# Side-chain swaps in a nanobody against a Methanosarcina protein

The target is a protease inhibitor I42 family protein from Methanosarcina, or possibly one domain of it. The site spans several strands and a neighboring acidic loop.

Target sequence: MLKRPFTIQFPESPGTGFSWDIATTNGLEVMSERYVPCEEDTVDGGYRVWEIQVISCGSQRITGTCRKGNQIVSCFEISIDA

Starting nanobody (VHH): QVQLQESGGGLEQPGGSLRLSCATSGVDLDDDNVGWYRQAPGKQRELVATFIGEDLIAYADFVEGRFTISRDNAKNTVYLQMNGLRPEDTAVYYCHALRYNEETDRLRGYWGQGTQVTVSS

In silico complex, binder last:
């Protein structure tokens, strides 16, 4: 199934030293990345938000890496059938 | 009002299984991101698995196919089926909902109280 442009979001707390980055397969393009603060509670701080464009059909993946300094502390994978 | 209530935690042996439930109210399971995070003693909360809107699912790499997230929209419930449990899975598991507010262009996160999962070492 081909996907229209979409957004993904993950929690990221400023000042904790944790940050997310993503990589995509060639059929996806990262159109933007921004930080969106939480509306009320500072415990989470906010979210890292990416806008993703599907640019070719076929199986695609997004992999995410959370780091503290240079240490990788978590990873995720999203699979997309574009 | 958003409410998230976890259940299903407990004590298991390595290799065992548990099914966590998150009863939700005030959440749109097709539009909001709802999923599971965990926090072990001395560690930060970390993603386990989450729905991203209607049809995307993210899993943390440590899951390695052992856990499956699912939902029942008629019951407003999100589940985490946990198989092949390991001592490293010992943590408090939290339900998390993330809602986008179009008027403010802001996100709002909601957390449940958590359910303890303990896997004997």
């Amino acid at each position: 199934m081909l996907k229209r442009p979409f957004t993904i979001q993950f929690p990221e707390s400023p000042g904790t030293g944790f940050s997310w980055d993503i990589a995509t397969t060639n059929g996806l393009e990262v159109m933007s990345e921004r930080y969106v603060p939480c509306e009320e509670d500072t415990v989470d701080g906010g979210y890292r938000v990416w806008e993703i464009q599907v640019i070719s059909c076929g199986s695609q993946r997004i992999t995410g890496t959370c780091r503290k300094g240079n240490q990788i502390v978590s990873c995720f994978e999203i699979s997309i059938d574009a | 009002q958003v409410q998230l209530q976890e259940s299903g935690g407990g004590l298991e042996q390595p290799g065992g299984s548990l099914r966590l439930s998150c009863a939700t109210s005030g959440v749109d399971l097709d539009d909001d991101n709802v999923g599971w995070y965990r926090q072990a003693p001395g560690k930060q909360r970390e993603l386990v698995a989450t729905f991203i809107g209607e049809d995307l699912i993210a899993y943390a790499d440590f899951v390695e196919g052992r856990f499956t997230i699912s939902r029942d929209n008629a019951k407003n419930t999100v589940y985490l089926q946990m198989n092949g449990l390991r001592p490293e899975d010992t943590a408090v598991y939290y339900c998390h909902a993330l809602r986008y507010n179009e008027e403010t262009d802001r996100l709002r996160g909601y957390w449940g109280q958590g359910t303890q999962v303990t896997v004997s070492s």

Every structure and effect here is computed from a predicted complex, and none is measured. Numbering is sequential along each chain, with no antibody scheme. Each design swaps binder residues in the working design, the best so far, and is compared with it.

## The flank of CDR3 and the CDR2 face

Arg108 in CDR3 only brushes target Glu39 and Tyr47. Is the binder predicted to bind better with Arg108Thr?

No, about the same, so the swap is set aside. Threonine still grazes Tyr47, and binder Trp111 loses its hydrogen bond to target Asp44. The arginine probably contributes little at this stage.

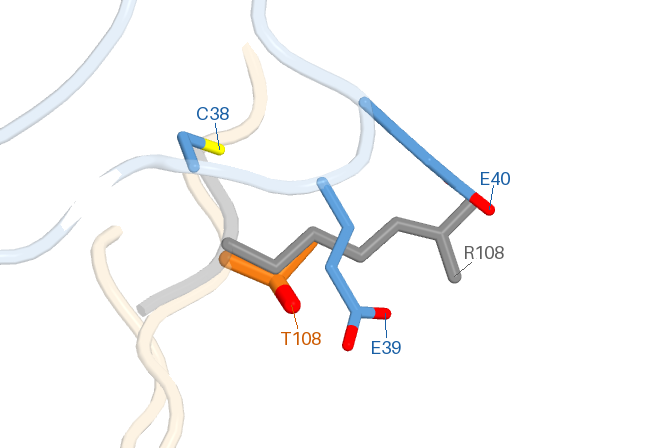
Arg108Thr near target Cys38, Glu39 and Glu40, with the old side chain gray, the new one orange and target residues blue. Only one of the repeated predictions is pictured each time, with dashes for its possible hydrogen bonds; the text goes by what most predictions agree on, which may be fewer bonds.

Leu56 in CDR2 rests against target Phe6, Ile78 and Ile80. What would you expect from Leu56Gly?

Expect much weaker binding. The model cannot place this binder reliably. Glycine has no side chain, so it presumably leaves that hydrophobic patch uncovered.

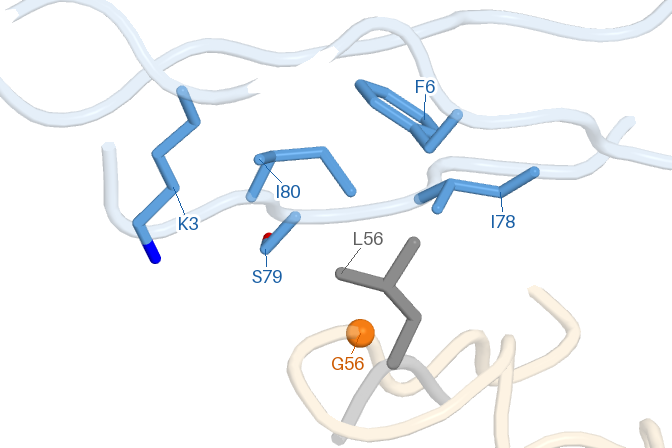
Leu56Gly near target Phe6, Ile78 and Ile80.

Thr50 in CDR2 lightly touches target Phe10, while Arg108 skims target Glu39 and Tyr47. Do Thr50Gly and Arg108Ile together make a weaker binder?

Yes, weaker by prediction. The pose is too uncertain to read contacts from, and the loss cannot be assigned to either swap.

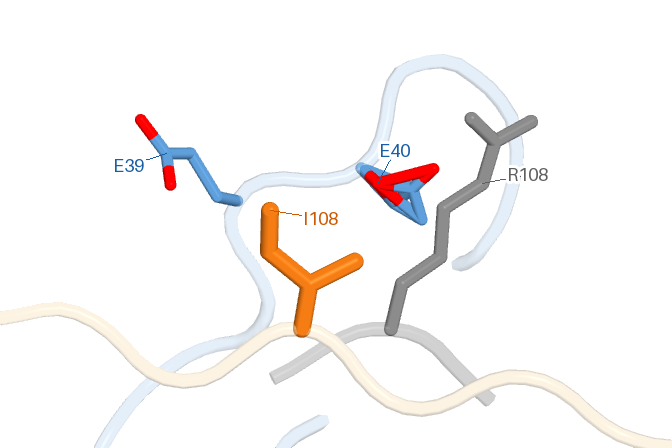
Arg108Ile near target Glu39 and Glu40.

Say we put Leu56Phe into the binder, replacing the leucine that covers target Phe6, Ile78 and Ile80. Gain, loss or no real change?

A predicted loss. The ring keeps Phe6 and Ile80 but gives up Ile78, and binder Asp61 comes close to the like-charged target Glu77. A flat ring seems to fit this patch less well than a branched chain.

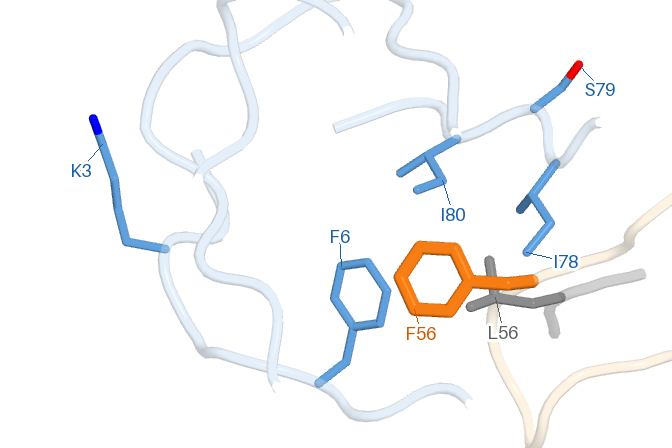
Leu56Phe near target Phe6, Ile78 and Ile80.

Thr50Ala shortens the CDR2 threonine that grazes target Phe10. Would you keep it or drop it?

Drop it; predicted binding suffers. Alanine makes no steady target contact, binder Ile52 leaves target Ile78, and binder Leu107 leaves target Gln9. Threonine may support the surrounding fit more than its light contact suggests.

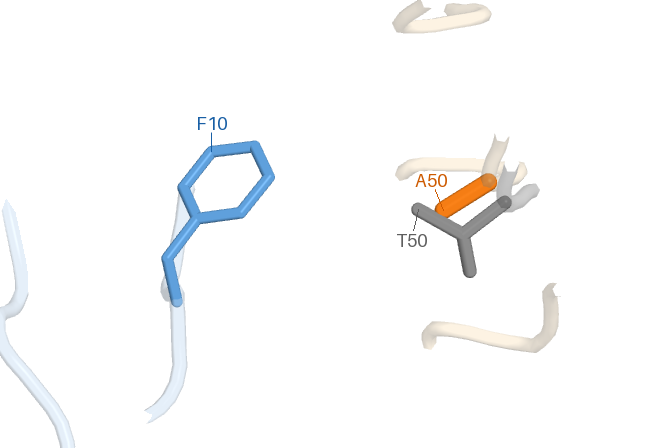
Thr50Ala beside target Phe10.

## The base of CDR3 and the middle of CDR2

His96 in CDR3 lies against target Tyr47 and hydrogen-bonds to it. Does Hist-to-ring chemistry help here, that is, does His96Phe improve predicted binding?

No, it is worse. Phenylalanine contacts target Gln9 and Tyr47 but cannot make the hydrogen bond, and the pose shifts. Binder Asn33 and Tyr37 find new hydrogen bonds, while Leu47 loses target Phe76 and Ile52 loses target Ile8 and Phe10. That lost hydrophobic packing may outweigh the polar gains.

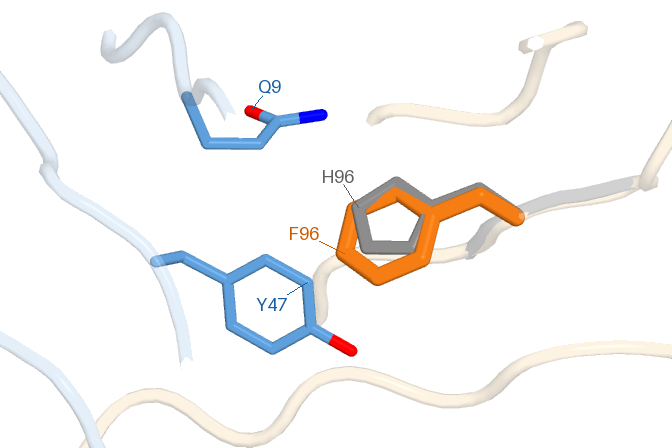
His96Phe near target Gln9 and Tyr47, with the old binder laid onto the new pose.

Ile52 in CDR2 nestles against target Ile8, Phe10 and Ile78. What would you expect from Ile52Pro?

Expect roughly unchanged binding, so isoleucine stays. Proline merely grazes target Thr7, binder Leu107 loses target Gln9, and binder Trp111 loses target Asp44. The contacts do not explain why this costs so little.

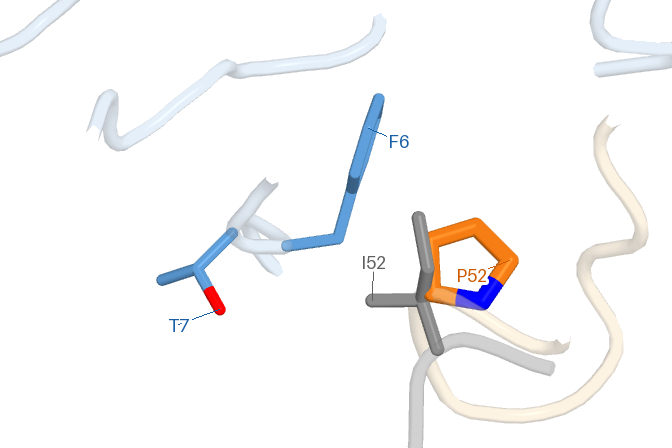
Ile52Pro near target Phe6 and Thr7, with the old binder laid onto the new pose.

Ile57 in CDR2 has only faint contact with target Glu77 and Ile78, as Arg108 does with target Glu39 and Tyr47. Does combining Ile57Trp with Arg108Asn weaken the binder?

Yes, predicted binding is far weaker, and no dependable pose emerges. Since position 108 tolerates threonine, the bulky tryptophan is a suspect, but neither swap is tried alone.

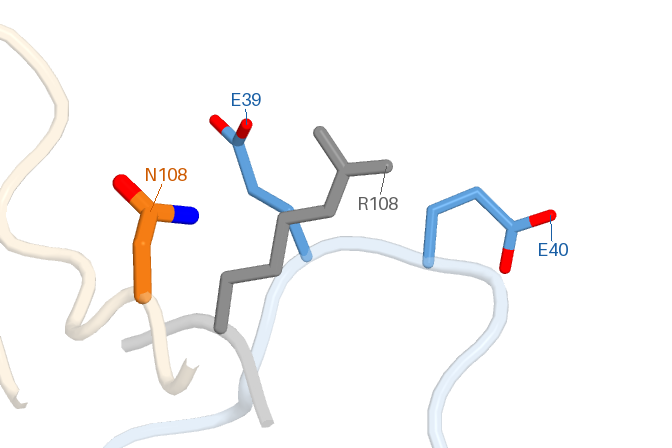
Arg108Asn near target Glu39 and Glu40.

Say we make Leu98Gly, removing a CDR3 side chain that leans on target Gln9 and Tyr47. Gain, loss or no real change?

No real change is predicted, and leucine stays. Glycine hardly reaches either residue, and binder Asn33 loses its hydrogen bond to Gln9. Binder Arg108 settles against target Glu39, which may offset this and other lost contacts.

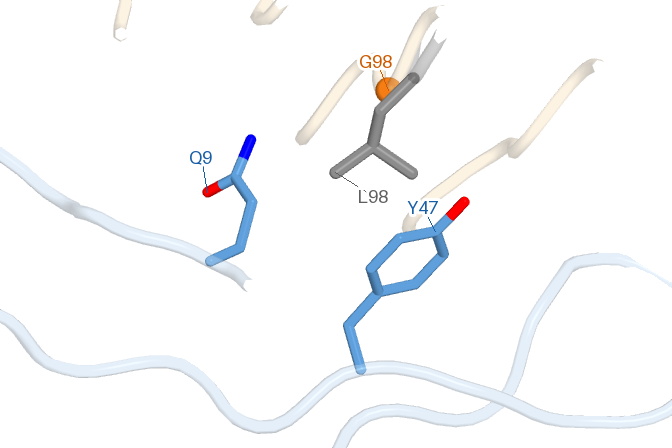
Leu98Gly near target Gln9 and Tyr47.

## The acidic loop and the strand surfaces

Arg106 in CDR3 lies along target Glu39. Would you keep Arg106Asp or drop it?

Drop it; predicted binding suffers badly, and the binder's placement becomes uncertain. The swap puts a negative charge beside target Glu39, Glu40 and Asp41, so repulsion is the likely cause.

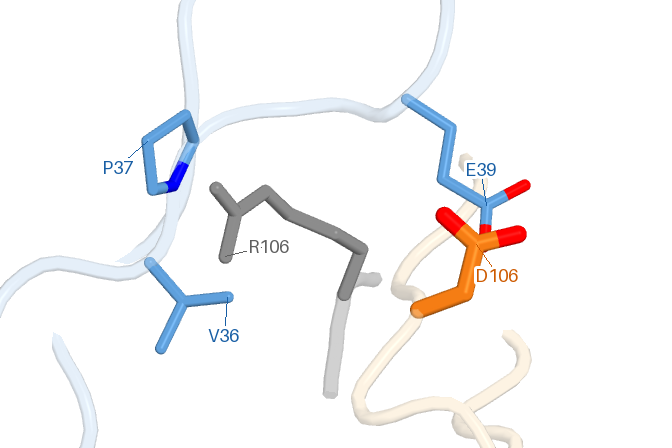
Arg106Asp near target Val36, Pro37 and Glu39, with the variant laid onto the earlier design's pose.

Gly109 in CDR3 hydrogen-bonds to target Tyr47 through its backbone. Is predicted binding better with Gly109Tyr?

No, worse. The tyrosine meets target Gln9 and Val36, but the pose shifts and the backbone bond goes. Binder Leu107 loses Gln9, and Trp111 loses target Asp44. There is probably too little room for a ring in the original arrangement.

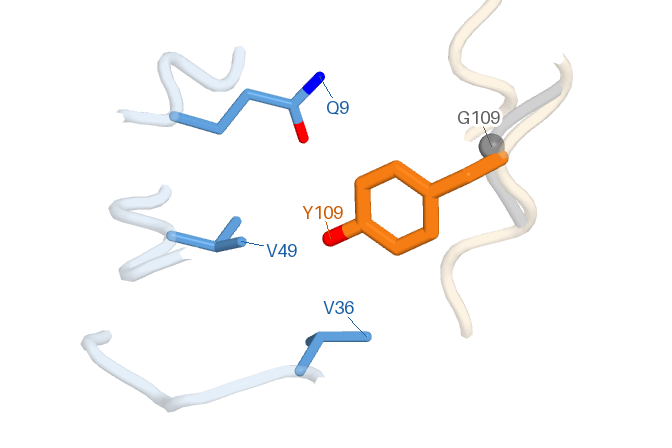
Gly109Tyr near target Gln9, Val36 and Val49, with the old binder laid onto the new pose.

What would you expect from Leu56Asn, at the CDR2 position that covers target Phe6, Ile78 and Ile80?

Expect weaker binding, with no trustworthy pose. Asparagine is near leucine in size but polar. Taken with glycine and phenylalanine, it suggests that this patch needs both hydrophobic character and a matching shape.

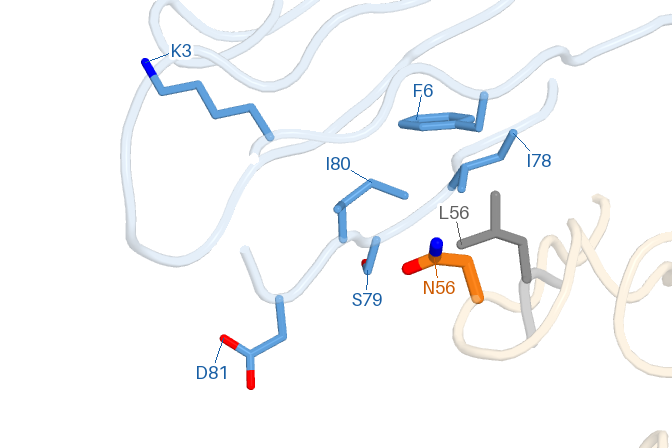
Leu56Asn near target Phe6, Ile78 and Ile80.

Thr104 in CDR3 hydrogen-bonds to target Glu39. Does Thr104Arg make a weaker binder?

Not weaker; it is predicted to be stronger, and becomes the working design. The arginine only skims Glu39, but binder Leu107 gains a backbone hydrogen bond to target Pro37 and Arg108 closes on Glu39. Binder His96 lets go of target Tyr47, and Trp111 loses its bond to target Asp44. Extra positive charge may draw CDR3 toward the acidic loop.

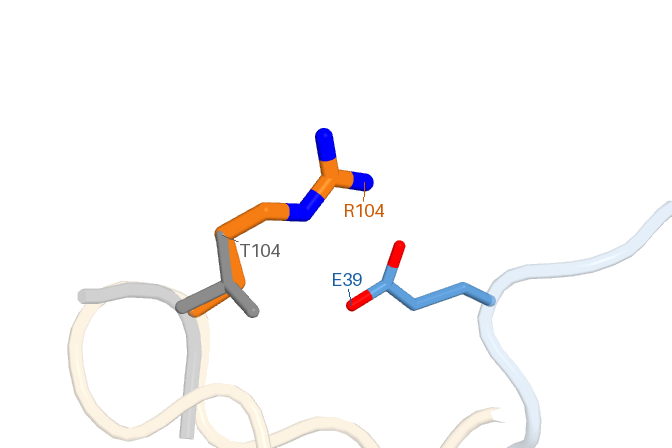
Thr104Arg beside target Glu39.

## The strand face under CDR2 and CDR3

Ile52 contacts target Ile8, Phe10 and Ile78. Leu107 in CDR3 contacts target Gln9, Val36 and Tyr47, with backbone bonds to Pro37 and Glu39. Say we introduce Ile52Phe and Leu107Tyr together. Gain, loss or no real change?

A predicted gain, and both are carried forward. Each ring keeps its predecessor's contacts. Phe52 adds target Gln9, while Tyr107 reaches target Val49 and hydrogen-bonds to Gln9. Binder Tyr100 also bonds to target Arg34, and Arg108 forms a salt bridge with target Glu39. Fuller coverage of the strands plausibly helps, though the credit cannot be divided.

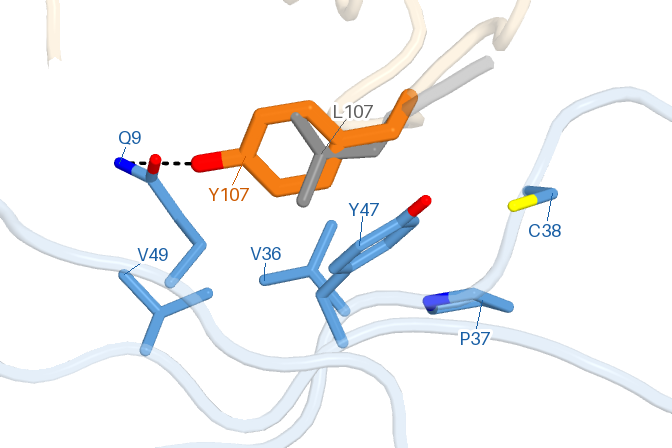
Leu107Tyr near target Gln9, Val36, Tyr47 and Val49.

In the working design, Ala58 in CDR2 sits against target Ile78. Would you keep Ala58Gly or drop it?

Keep it; predicted binding improves, making this the working design. Glycine only brushes target Phe76, Glu77 and Ile78, but binder Thr50 and Phe52 now press against Phe76. Binder Arg104 settles on target Glu39 as Arg108 loses its salt bridge there. Removing the methyl group may let neighboring side chains approach more closely.

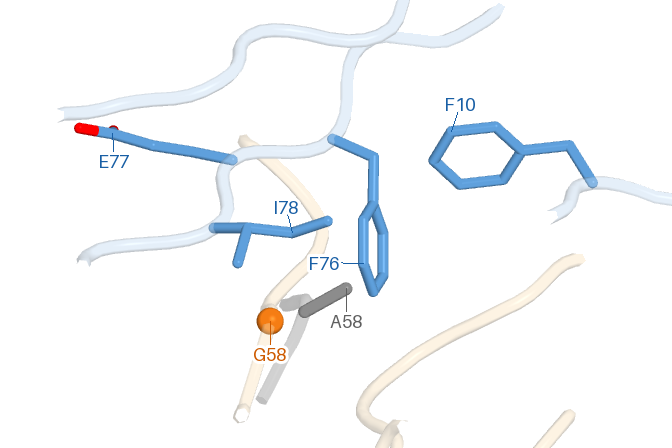
Ala58Gly near target Phe10, Phe76, Glu77 and Ile78.

Leu98 still leans on target Gln9 and Tyr47. Is the binder predicted to bind better with Leu98Ser?

No, worse, so leucine stays. Serine keeps Tyr47 but loses Gln9, although binder His96 regains its hydrogen bond to Tyr47. Glycine is tolerated here in the starting design, so size alone is no explanation. Serine's polarity or the changed surroundings may matter.

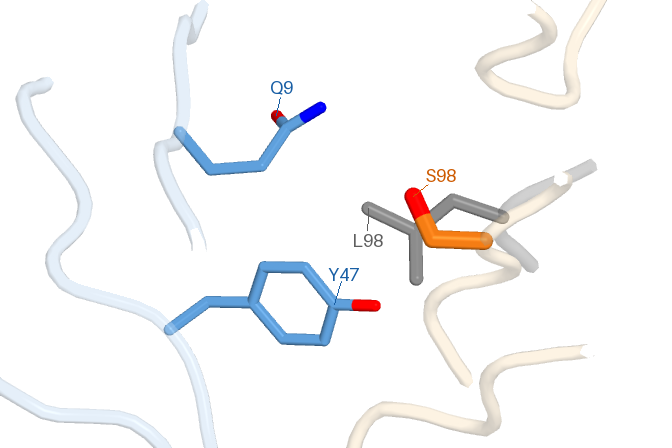
Leu98Ser near target Gln9 and Tyr47.

## The interface as a whole

The best design carries Ile52Phe, Ala58Gly, Thr104Arg and Leu107Tyr. It is predicted to bind far better than the start, with a confidently modelled interface.

Final sequence: QVQLQESGGGLEQPGGSLRLSCATSGVDLDDDNVGWYRQAPGKQRELVATFFGEDLIGYADFVEGRFTISRDNAKNTVYLQMNGLRPEDTAVYYCHALRYNEERDRYRGYWGQGTQVTVSS

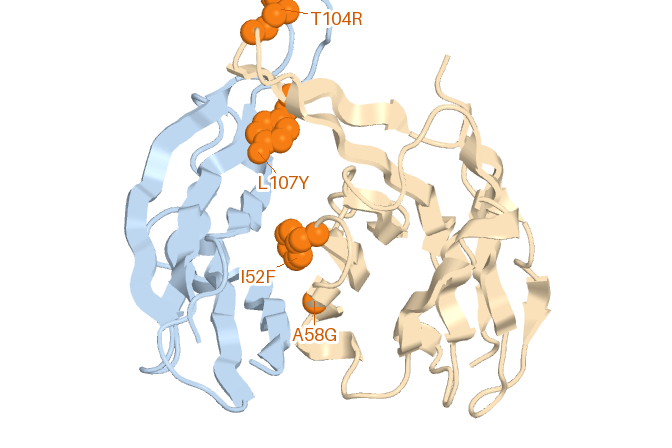
The final complex, with the target pale blue, the binder pale orange and side chains that differ from the start as orange spheres.

On the strand face, the predictions favor hydrophobic side chains that fit closely. Binder Leu56 covers target Phe6 and Ile80, while Phe52 spans target Ile8, Gln9, Phe10, Phe76 and Ile78, with Thr50 and a small Gly58 nearby. Binder Tyr59 and Asp61 make backbone bonds to target Glu77 and Cys75. Binder Tyr107, supported only as a pair with Phe52, combines broad packing with a hydrogen bond to target Gln9, which binder Leu98 also contacts.

At the acidic loop, the predictions favor positive charge. Binder Arg104 forms a salt bridge with target Glu39 and Arg108 with target Asp41, while Arg106 lies along target Pro37, Cys38 and Glu39. Binder Asp105 has a positive partner in target Arg34.

The predictions argue against an acid at binder position 106, against glycine, asparagine or phenylalanine at 56, and against alanine at 50. They also disfavor serine at 98 in the improved binder, and the phenylalanine at 96 or tyrosine at 109 that shifts the pose.